The target is a TNase-like domain-containing protein from Sauria, and the sequence shown may be one domain of it. The site is largely a set of strands rich in hydrophobic side chains, bordered by loops and a helix.

Target sequence: MYIILGNSNGLLLVRLAGVELTSDGVIWLKEEMKPSQMIWFQLLGRKESALDCFVIVKKGRFSSICLNEEILRQGLGKTVCIEGLAHESWIYWKLHKRLLQAEMKAVKKRKGIWKEETFIEKLKEHISNYRFIQKLKQFAIWLRNRL

Starting design, a 71-residue minibinder: MSFEAILRELRERIEKIIDDYEPDDVIRIMFELEDGYLSVYVESSKGRLKRKVPLDPKQVEEWRNALVTVE

Co-folded model of the target and the binder:
């Protein structure tokens, strides 16, 4: 799933890092991105010709939103691993934690995909992914402490 | 200069900066369309690009229509 700047020829091929979009998420994203807004991308990884980024859009003079988090907050996607960053780094865990927190708000408020499927099945899948990430996080802390 | 040629030039310049991307490098890419100018800023530990491209009204409309997600 890609964000393409330059519709006719493509300027950048961008993916929302750490997010697996739904079809409703794609529709929301198309409506949310306005060409007159300041848009910036924090590059987190590169795979083939695509850039895995956090995408931030300025909404007003003093406000902005991160599209990666807002998609999750609206229940329009699911959190996945951020590719291209070392899973041991603090920057990886800080960013991944932000995404999980946004997703948990959508779960709590029953938004998007969290209102249409059985709660228990979604919870089992989410907990399994969370436990794997927590194990990687604890390994990263253990490794850092041995310096 | 056509819109496609502008995009191609920008893509090439951006790709040169990110070709030496390292996992610990923080790269930021910013776009802003204001008053008929497309501002492009790319910053990394190895260099930066700062470009302000004038767009005519037709090219402004093409930029507005180009900001779309596609798979």
């Amino acid at each position: 799933m890609y964000i393409i700047l330059g519709n006719s020829n493509g300027l950048l091929l961008v993916r929302l890092a750490g997010v697996e979009l739904t079809s409703d998420g794609v529709i929301w994203l198309k409506e949310e991105m306005k060409p007159s807004q300041m848009i910036w991308f924090q590059l987190l990884g590169r795979k083939e010709s695509a850039l895995d980024c956090f995408v931030i859009v300025k909404k007003g003079r003093f406000s902005s939103i991160c599209l990666n988090e807002e998609i999750l907050r609206q229940g329009l996607g699911k959190t996945v691993c951020i590719e291209g960053l070392a899973h041991e780094s603090w920057i990886y865990w800080k960013l991944h934690k932000r995404l999980l927190q946004a997703e948990m708000k959508a779960v709590k408020k029953r938004k998007g995909i969290w209102k249409e499927e059985t709660f228990i099945e979604k919870l089992k899948e989410h907990i399994s992914n969370y436990r794997f990430i927590q194990k990687l996080k604890q390994f990263a802390i253990w490794l850092r402490n041995r310096l | 200069m056509s819109f496609e040629a502008i995009l191609r030039e920008l893509r090439e310049r951006i790709e040169k900066i990110i070709d030496d991307y390292e996992p610990d490098d923080v790269i930021r890419i910013m776009f802003e369309l204001e008053d008929g100018y497309l501002s492009v800023y790319v910053e990394s530990s190895k260099g930066r690009l700062k470009r302000k491209v004038p767009l005519d009204p037709k090219q402004v409309e093409e930029w507005r229509n180009a900001l779309v997600t596609v798979e």

The binder's first strand pairs with the target's Ile39 to Leu43, its first helix runs from target Leu11 to Arg46, and its tail follows the target's N-terminal strand. Each candidate adds mutations to the parent, the best design so far. All structures and outcomes here are computed, and none has been checked by experiment.

## Candidate 1

Are Leu7 to Val, Arg28 to Asn and Glu71 to Gln likely to strengthen binding?

Result: Yes, likely, and this becomes the parent. On the first strand, Asn28 stays against target Trp40 and adds a hydrogen bond to it, a plausible source of the gain. The smaller Val7 keeps target Leu11 but gives up Gly6. Terminal Gln71 leaves target Met1 and only grazes Tyr2, while binder Ile29 loses its packing against target Phe41.

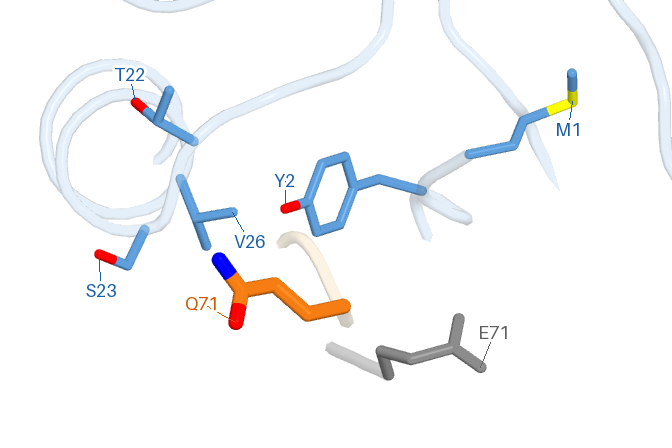
Glu71 to Gln near target Met1, Tyr2 and Val26, with the old side chain gray, the new one orange and target residues blue. Each close-up shows one of several predicted models, with close polar atoms joined by dashes; only those that persist from model to model count as bonds in the text.

## Candidate 2

Rate Arg11 to Ile with Ile18 to Leu: predicted to help, hurt or be neutral?

Result: Predicted to hurt, greatly. No reliable binding arrangement emerges. In the parent's first helix, Arg11 hydrogen-bonds to the backbone of target Asn9 and lies against Leu11, while Ile18 meets target Leu43, Arg46 and Leu51. An isoleucine side chain cannot supply that hydrogen bond, though either mutation could be responsible.

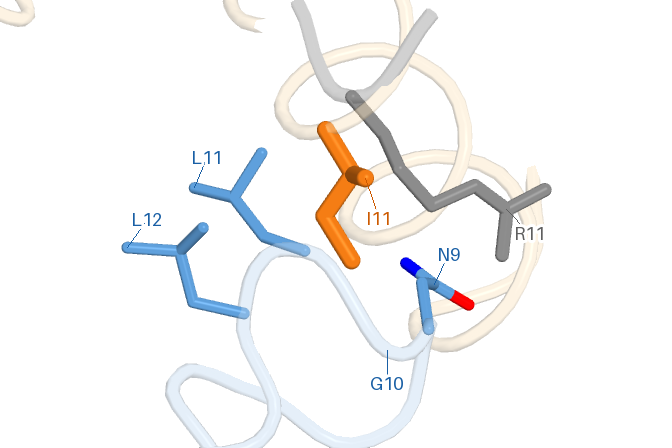
Arg11 to Ile, laid onto the parent's pose, near target Asn9 and Leu11.

## Candidate 3

Do Ile14 to Met and Thr69 to Leu give better predicted affinity than the parent has?

Result: No, poorer predicted affinity. Met14 reaches target Leu11 and Leu12, which isoleucine only brushed, but its helix neighbor Arg11 loses contact with Leu11, suggesting competition for space. In the tail, Leu69 rests against target Ile4 as threonine did.

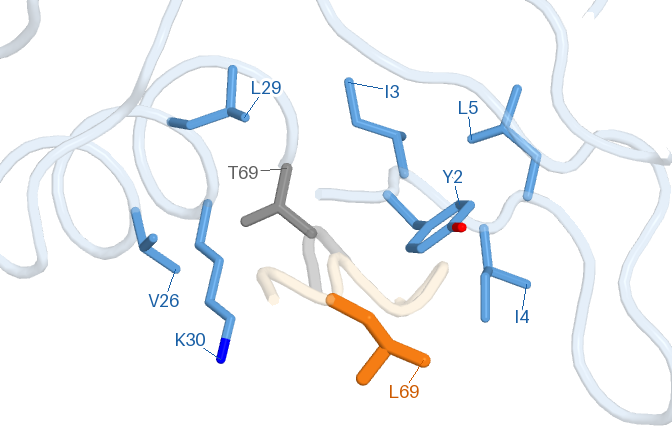
Thr69 to Leu beside target Ile4, Val26 and Lys30.

## Candidate 4

If Phe3 to Thr and Met30 to Tyr were adopted, would they be worth keeping?

Result: No, predicted binding declines sharply. Thr3 loses phenylalanine's faint contact with target Asn7, and Tyr30 trades target Met38 for Trp40. Binder Val26 and Trp63 gain contacts, but Leu33 loses its backbone bond to target Gln37, and Tyr21 and Leu67 lose packing. The rigid ring may unsettle the strand pairing.

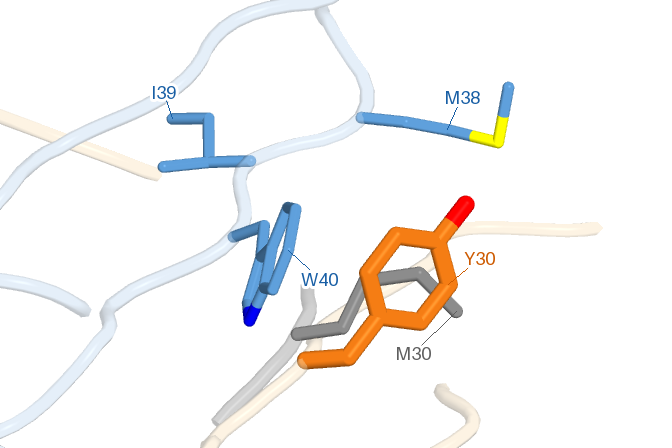
Met30 to Tyr beside target Met38 and Trp40.

## Candidate 5

Might the variant with Leu10 to Arg and Ile27 to Met be expected to bind more poorly?

Result: Yes, far poorer binding is expected, and the complex cannot be modelled with confidence. Arg10 introduces a charge where leucine skirted hydrophobic target Leu11. Ile27 pairs with and leans against target Leu43, and methionine lacks the β-branching that favors strands. Either could matter.

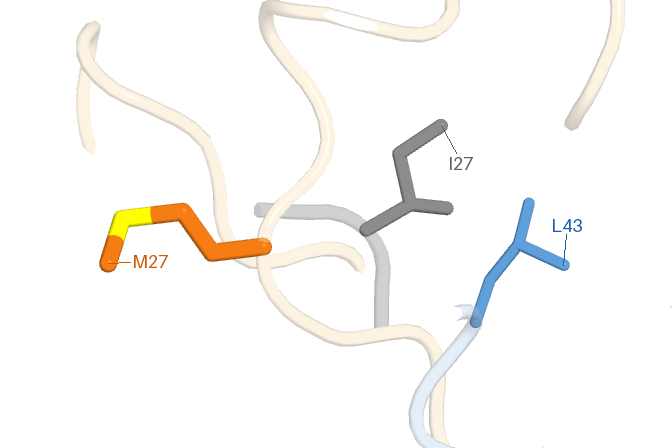
Ile27 to Met, laid onto the parent's pose, beside target Leu43.

## Candidate 6

What do Ile18 to Met and Thr69 to Phe do to predicted affinity?

Result: They lower it. Met18 retains isoleucine's target partners, Leu43, Arg46 and Leu51, although binder Tyr21 loses Leu43. Phe69 leaves target Ile4 for Met1, Leu29, Lys30 and Met33. The ring's wider reach brings no net benefit in this pair.

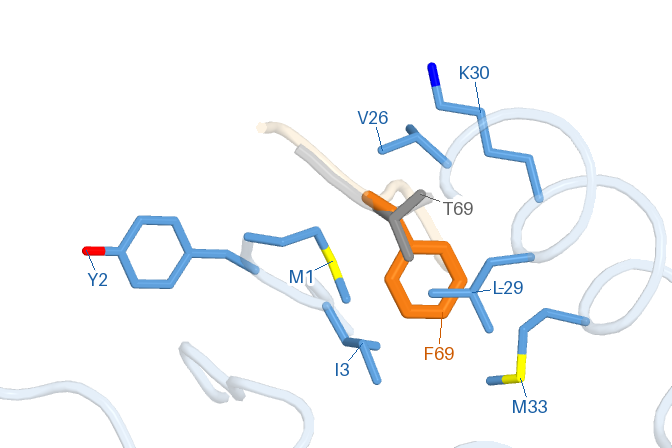
Thr69 to Phe among target Met1, Leu29, Lys30 and Met33.

## Candidate 7

Are Arg11 to Val, Glu32 to Gly and Leu67 to Ile likely to strengthen binding?

Result: No, they probably weaken it greatly. The binder shifts, with Val11 abandoning target Asn9 and Leu11 for Arg46 and Leu51. Gly32 loses target Met38, and Ile67 exchanges packing against target Ile39 for a backbone bond to Gly6. Binder Ile29 now pairs with target Leu43, suggesting that the strand has slipped out of register.

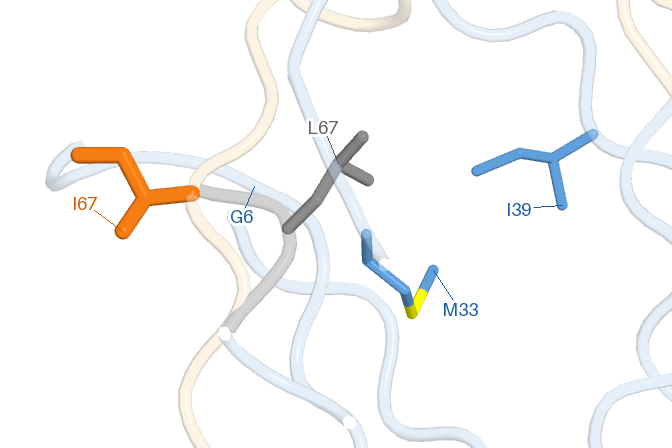
Leu67 to Ile near target Gly6, Met33 and Ile39.

## Candidate 8

Rate Leu10 to Phe, Arg11 to Met and Asn65 to Phe: predicted to help, hurt or be neutral?

Result: Predicted to hurt badly, leaving the binder's placement uncertain. Methionine cannot reproduce arginine's bond to target Asn9. Phe10 adds bulk near target Leu11, and Phe65 replaces a loop residue with no stable target partner. Their separate effects are unknown.

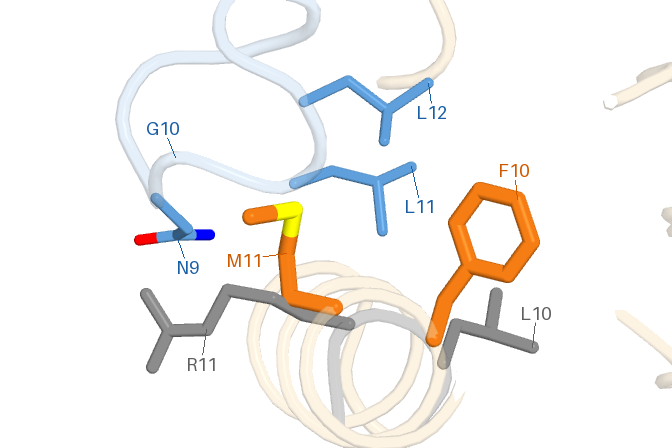
Arg11 to Met and Leu10 to Phe, laid onto the parent's pose, near target Asn9 and Leu11.

## Candidate 9

Do Arg11 to Asn and Ala66 to Ile give better predicted affinity than the parent has?

Result: No, much poorer predicted affinity, with no dependable model of the complex. Asparagine can donate hydrogen bonds but may be too short to reach target Asn9. Ile66 puts a branched side chain in the loop where alanine sat against target Gly6.

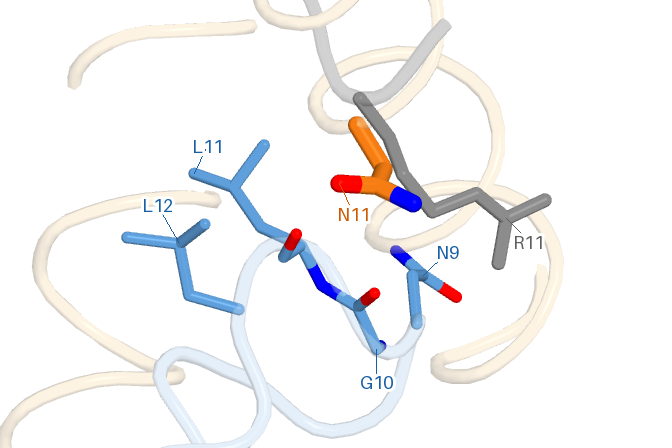
Arg11 to Asn, laid onto the parent's pose, near target Asn9 and Leu11.

## Candidate 10

If Glu32 to Ile and Ala66 to Leu were adopted, would they be worth keeping?

Result: Yes, predicted binding improves, and this becomes the parent. Ile32 keeps glutamate's contact with target Met38 while offering a better hydrophobic match. Leu66 reaches target Leu5 and makes a backbone bond with Gly6, and binder Arg64 gains a hydrogen bond to the backbone of target Pro35. Either mutation, or both, may contribute.

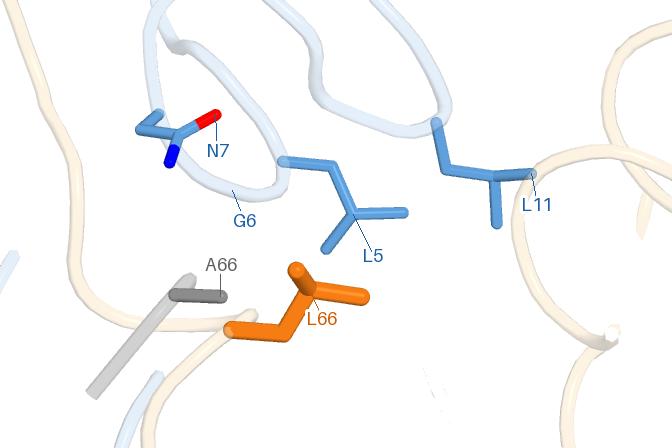
Ala66 to Leu beside target Leu5, Gly6 and Leu11.

## Candidate 11

Might the variant with Phe31 to Leu, Glu34 to Gln and Thr69 to Pro be expected to bind more poorly?

Result: Yes, poorer binding is expected. On the first strand, Leu31 keeps target Leu11, Phe41 and the backbone bond to Ile39, but loses Leu12, perhaps underfilling this hydrophobic patch even as binder Ile14 moves in. Pro69 gives up threonine's hydrogen bonds to the backbone of target Ile4 and Gly6. Position 34 makes no lasting contact either way.

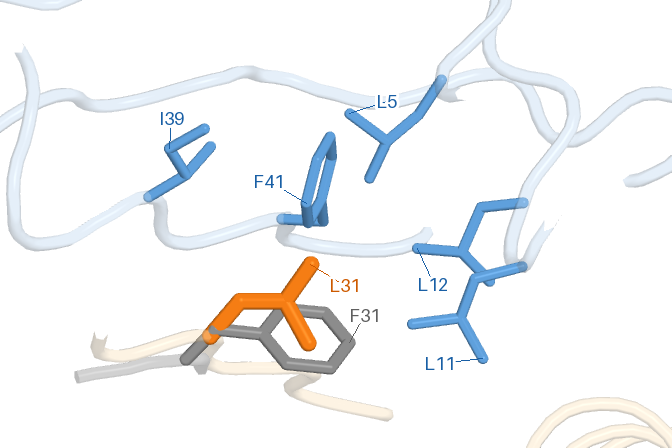
Phe31 to Leu among target Leu11, Leu12, Ile39 and Phe41.

## Candidate 12

What do Leu10 to Met, Ile18 to Leu and Leu67 to Phe do to predicted affinity?

Result: They lower it steeply, and no trustworthy pose remains. Leu10 was marginal to the interface, but Ile18 fitted against target Leu43, Arg46 and Leu51, and Leu67 against target Ile39. The replacements are all hydrophobic, so shape is a likelier problem than polarity.

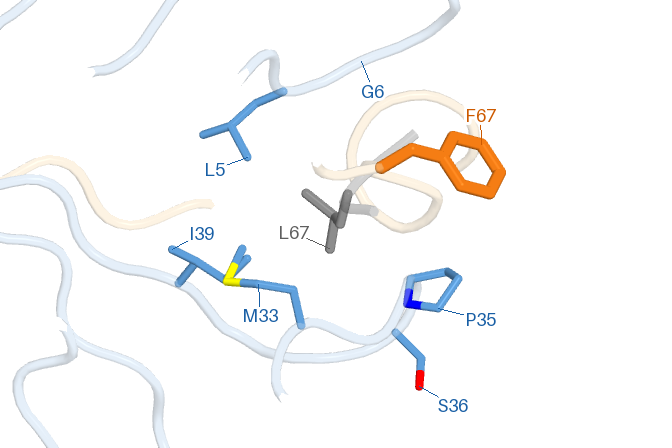
Leu67 to Phe near target Leu5, Met33, Pro35 and Ile39.

## Candidate 13

Are Asp19 to Trp, Tyr21 to Phe and Ile27 to Thr likely to strengthen binding?

Result: No, they probably weaken it severely, and the binder has no convincing placement. Trp19 cannot form aspartate's salt bridge with target Arg46. Phe21 lacks the hydroxyl that can bond to the backbone of target Leu44, and Thr27 brings polarity next to target Leu43. The cause cannot be narrowed to one mutation.

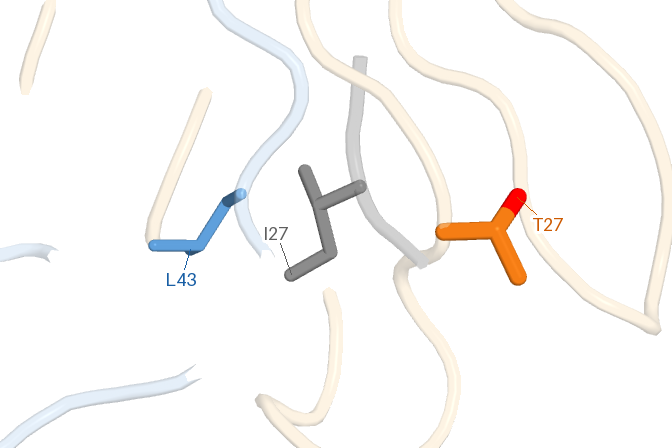
Ile27 to Thr, laid onto the parent's pose, beside target Leu43.

## Candidate 14

Rate Met30 to Leu with Phe31 to Ser: predicted to help, hurt or be neutral?

Result: Predicted to hurt heavily, with the docking left unresolved. Met30 spanned target Met38 and Trp40, while Phe31 covered target Leu11, Leu12 and Phe41. Small, polar serine would leave that greasy patch unfilled, making it the stronger suspect.

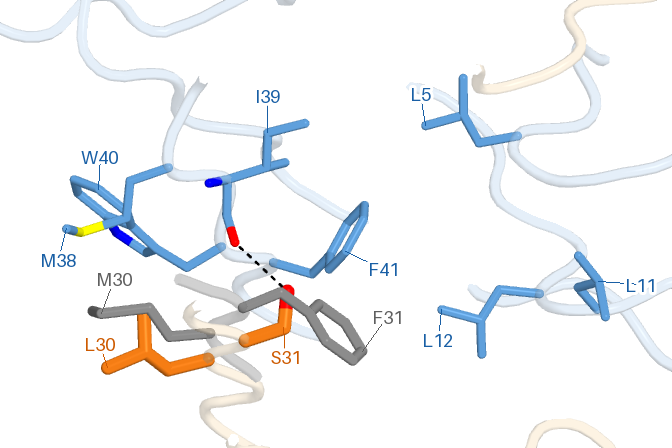
Phe31 to Ser and Met30 to Leu, laid onto the parent's pose, near target Leu11, Leu12, Met38, Trp40 and Phe41.

## Candidate 15

Do Ile29 to Val and Gln71 to Leu give better predicted affinity than the parent has?

Result: No, far poorer predicted affinity. The binder moves, and position 29 pairs with target Ile39 instead of Phe41, apparently another slip in register. Binder Ile27 loses its backbone bond to target Leu43, Met30 loses Trp40, and Phe31 loses Leu12. Leu71 keeps target Ile4 and adds packing and a backbone bond with Tyr2, evidently too little to compensate.

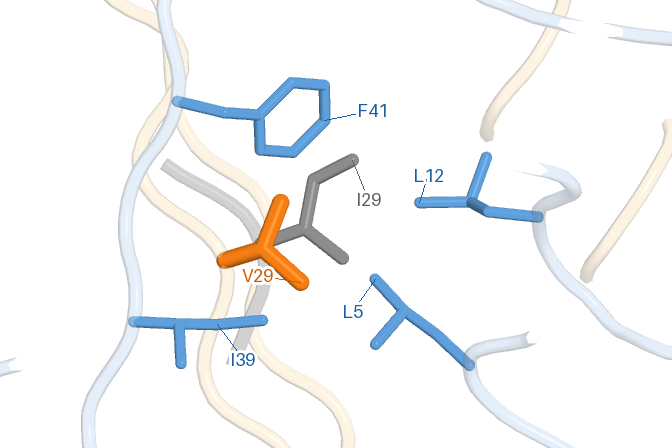
Ile29 to Val, with the old binder laid onto the new pose, near target Ile39 and Phe41.

## Candidate 16

If Ile27 to Val and Thr69 to Asn were adopted, would they be worth keeping?

Result: Yes, predicted binding improves, and both are carried forward. Val27, still hydrophobic and β-branched, preserves the backbone bond and packing with target Leu43. Asn69 gives up threonine's bonds to target Ile4 and Gly6 and only skims Ile3 and Ile4. Binder Ile18 loses target Leu43 but gains a hydrogen bond from its backbone to Arg46, while Asp19 loses its salt bridge to that arginine. These contacts do not readily explain the gain.

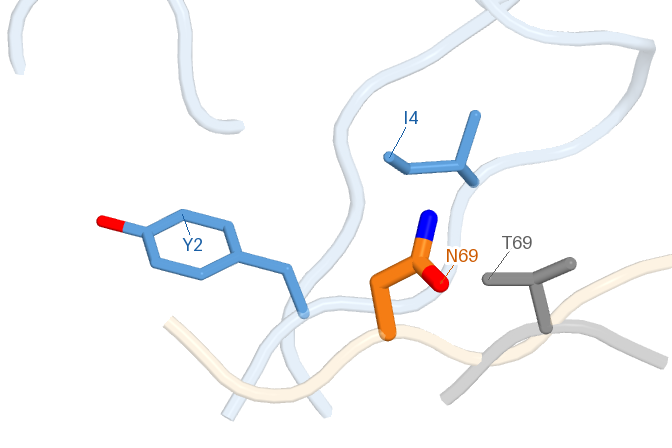
Thr69 to Asn, with the old binder laid onto the new pose, near target Tyr2 and Ile4.

## What the predictions favor

Candidate 16 is the best design, with a confidently modelled interface and far better predicted binding than the start. It carries Val7, Val27, Asn28, Ile32, Leu66, Asn69 and Gln71.

Final sequence: MSFEAIVRELRERIEKIIDDYEPDDVVNIMFILEDGYLSVYVESSKGRLKRKVPLDPKQVEEWRNLLVNVQ

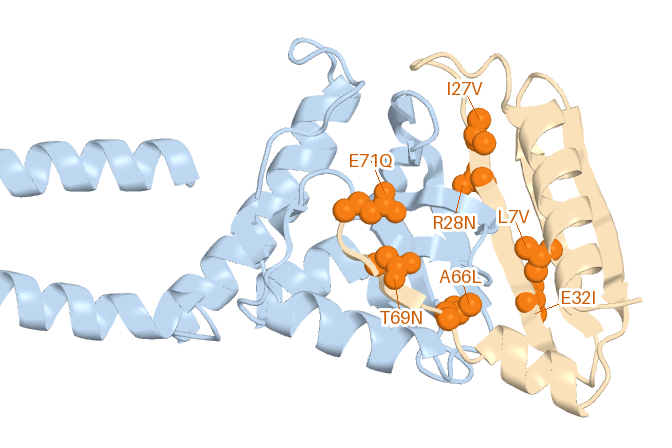
The whole final complex, with the target pale blue, the binder pale orange and side chains that differ from the start as orange spheres.

Because mutations came in groups, these preferences are inferences. The predictions favor a binder strand held in register, with positions 27, 29, 31 and 33 bonded to target Leu43, Phe41, Ile39 and Gln37. Its preferred side chains are a β-branched hydrophobe at 27, isoleucine at 29 and a large aromatic at 31. Asn28, Met30 and Ile32 suit the target's Trp40 and Met38.

From the first helix and its following loop, the models favor long, hydrogen-bonding Arg11 for target Asn9 and Leu11, Glu15 and Ile18 for target Arg46, and Tyr21 for the backbone of target Leu44. Toward the tail, they favor Leu66 against target Leu5 and a small polar residue at 69. The Asp19 salt bridge and the Thr69 hydrogen bonds appear dispensable.

They argue against replacing Arg11, shrinking Phe31, placing leucine, phenylalanine or proline at 69, and gaining local contacts at the cost of the central strand pairing.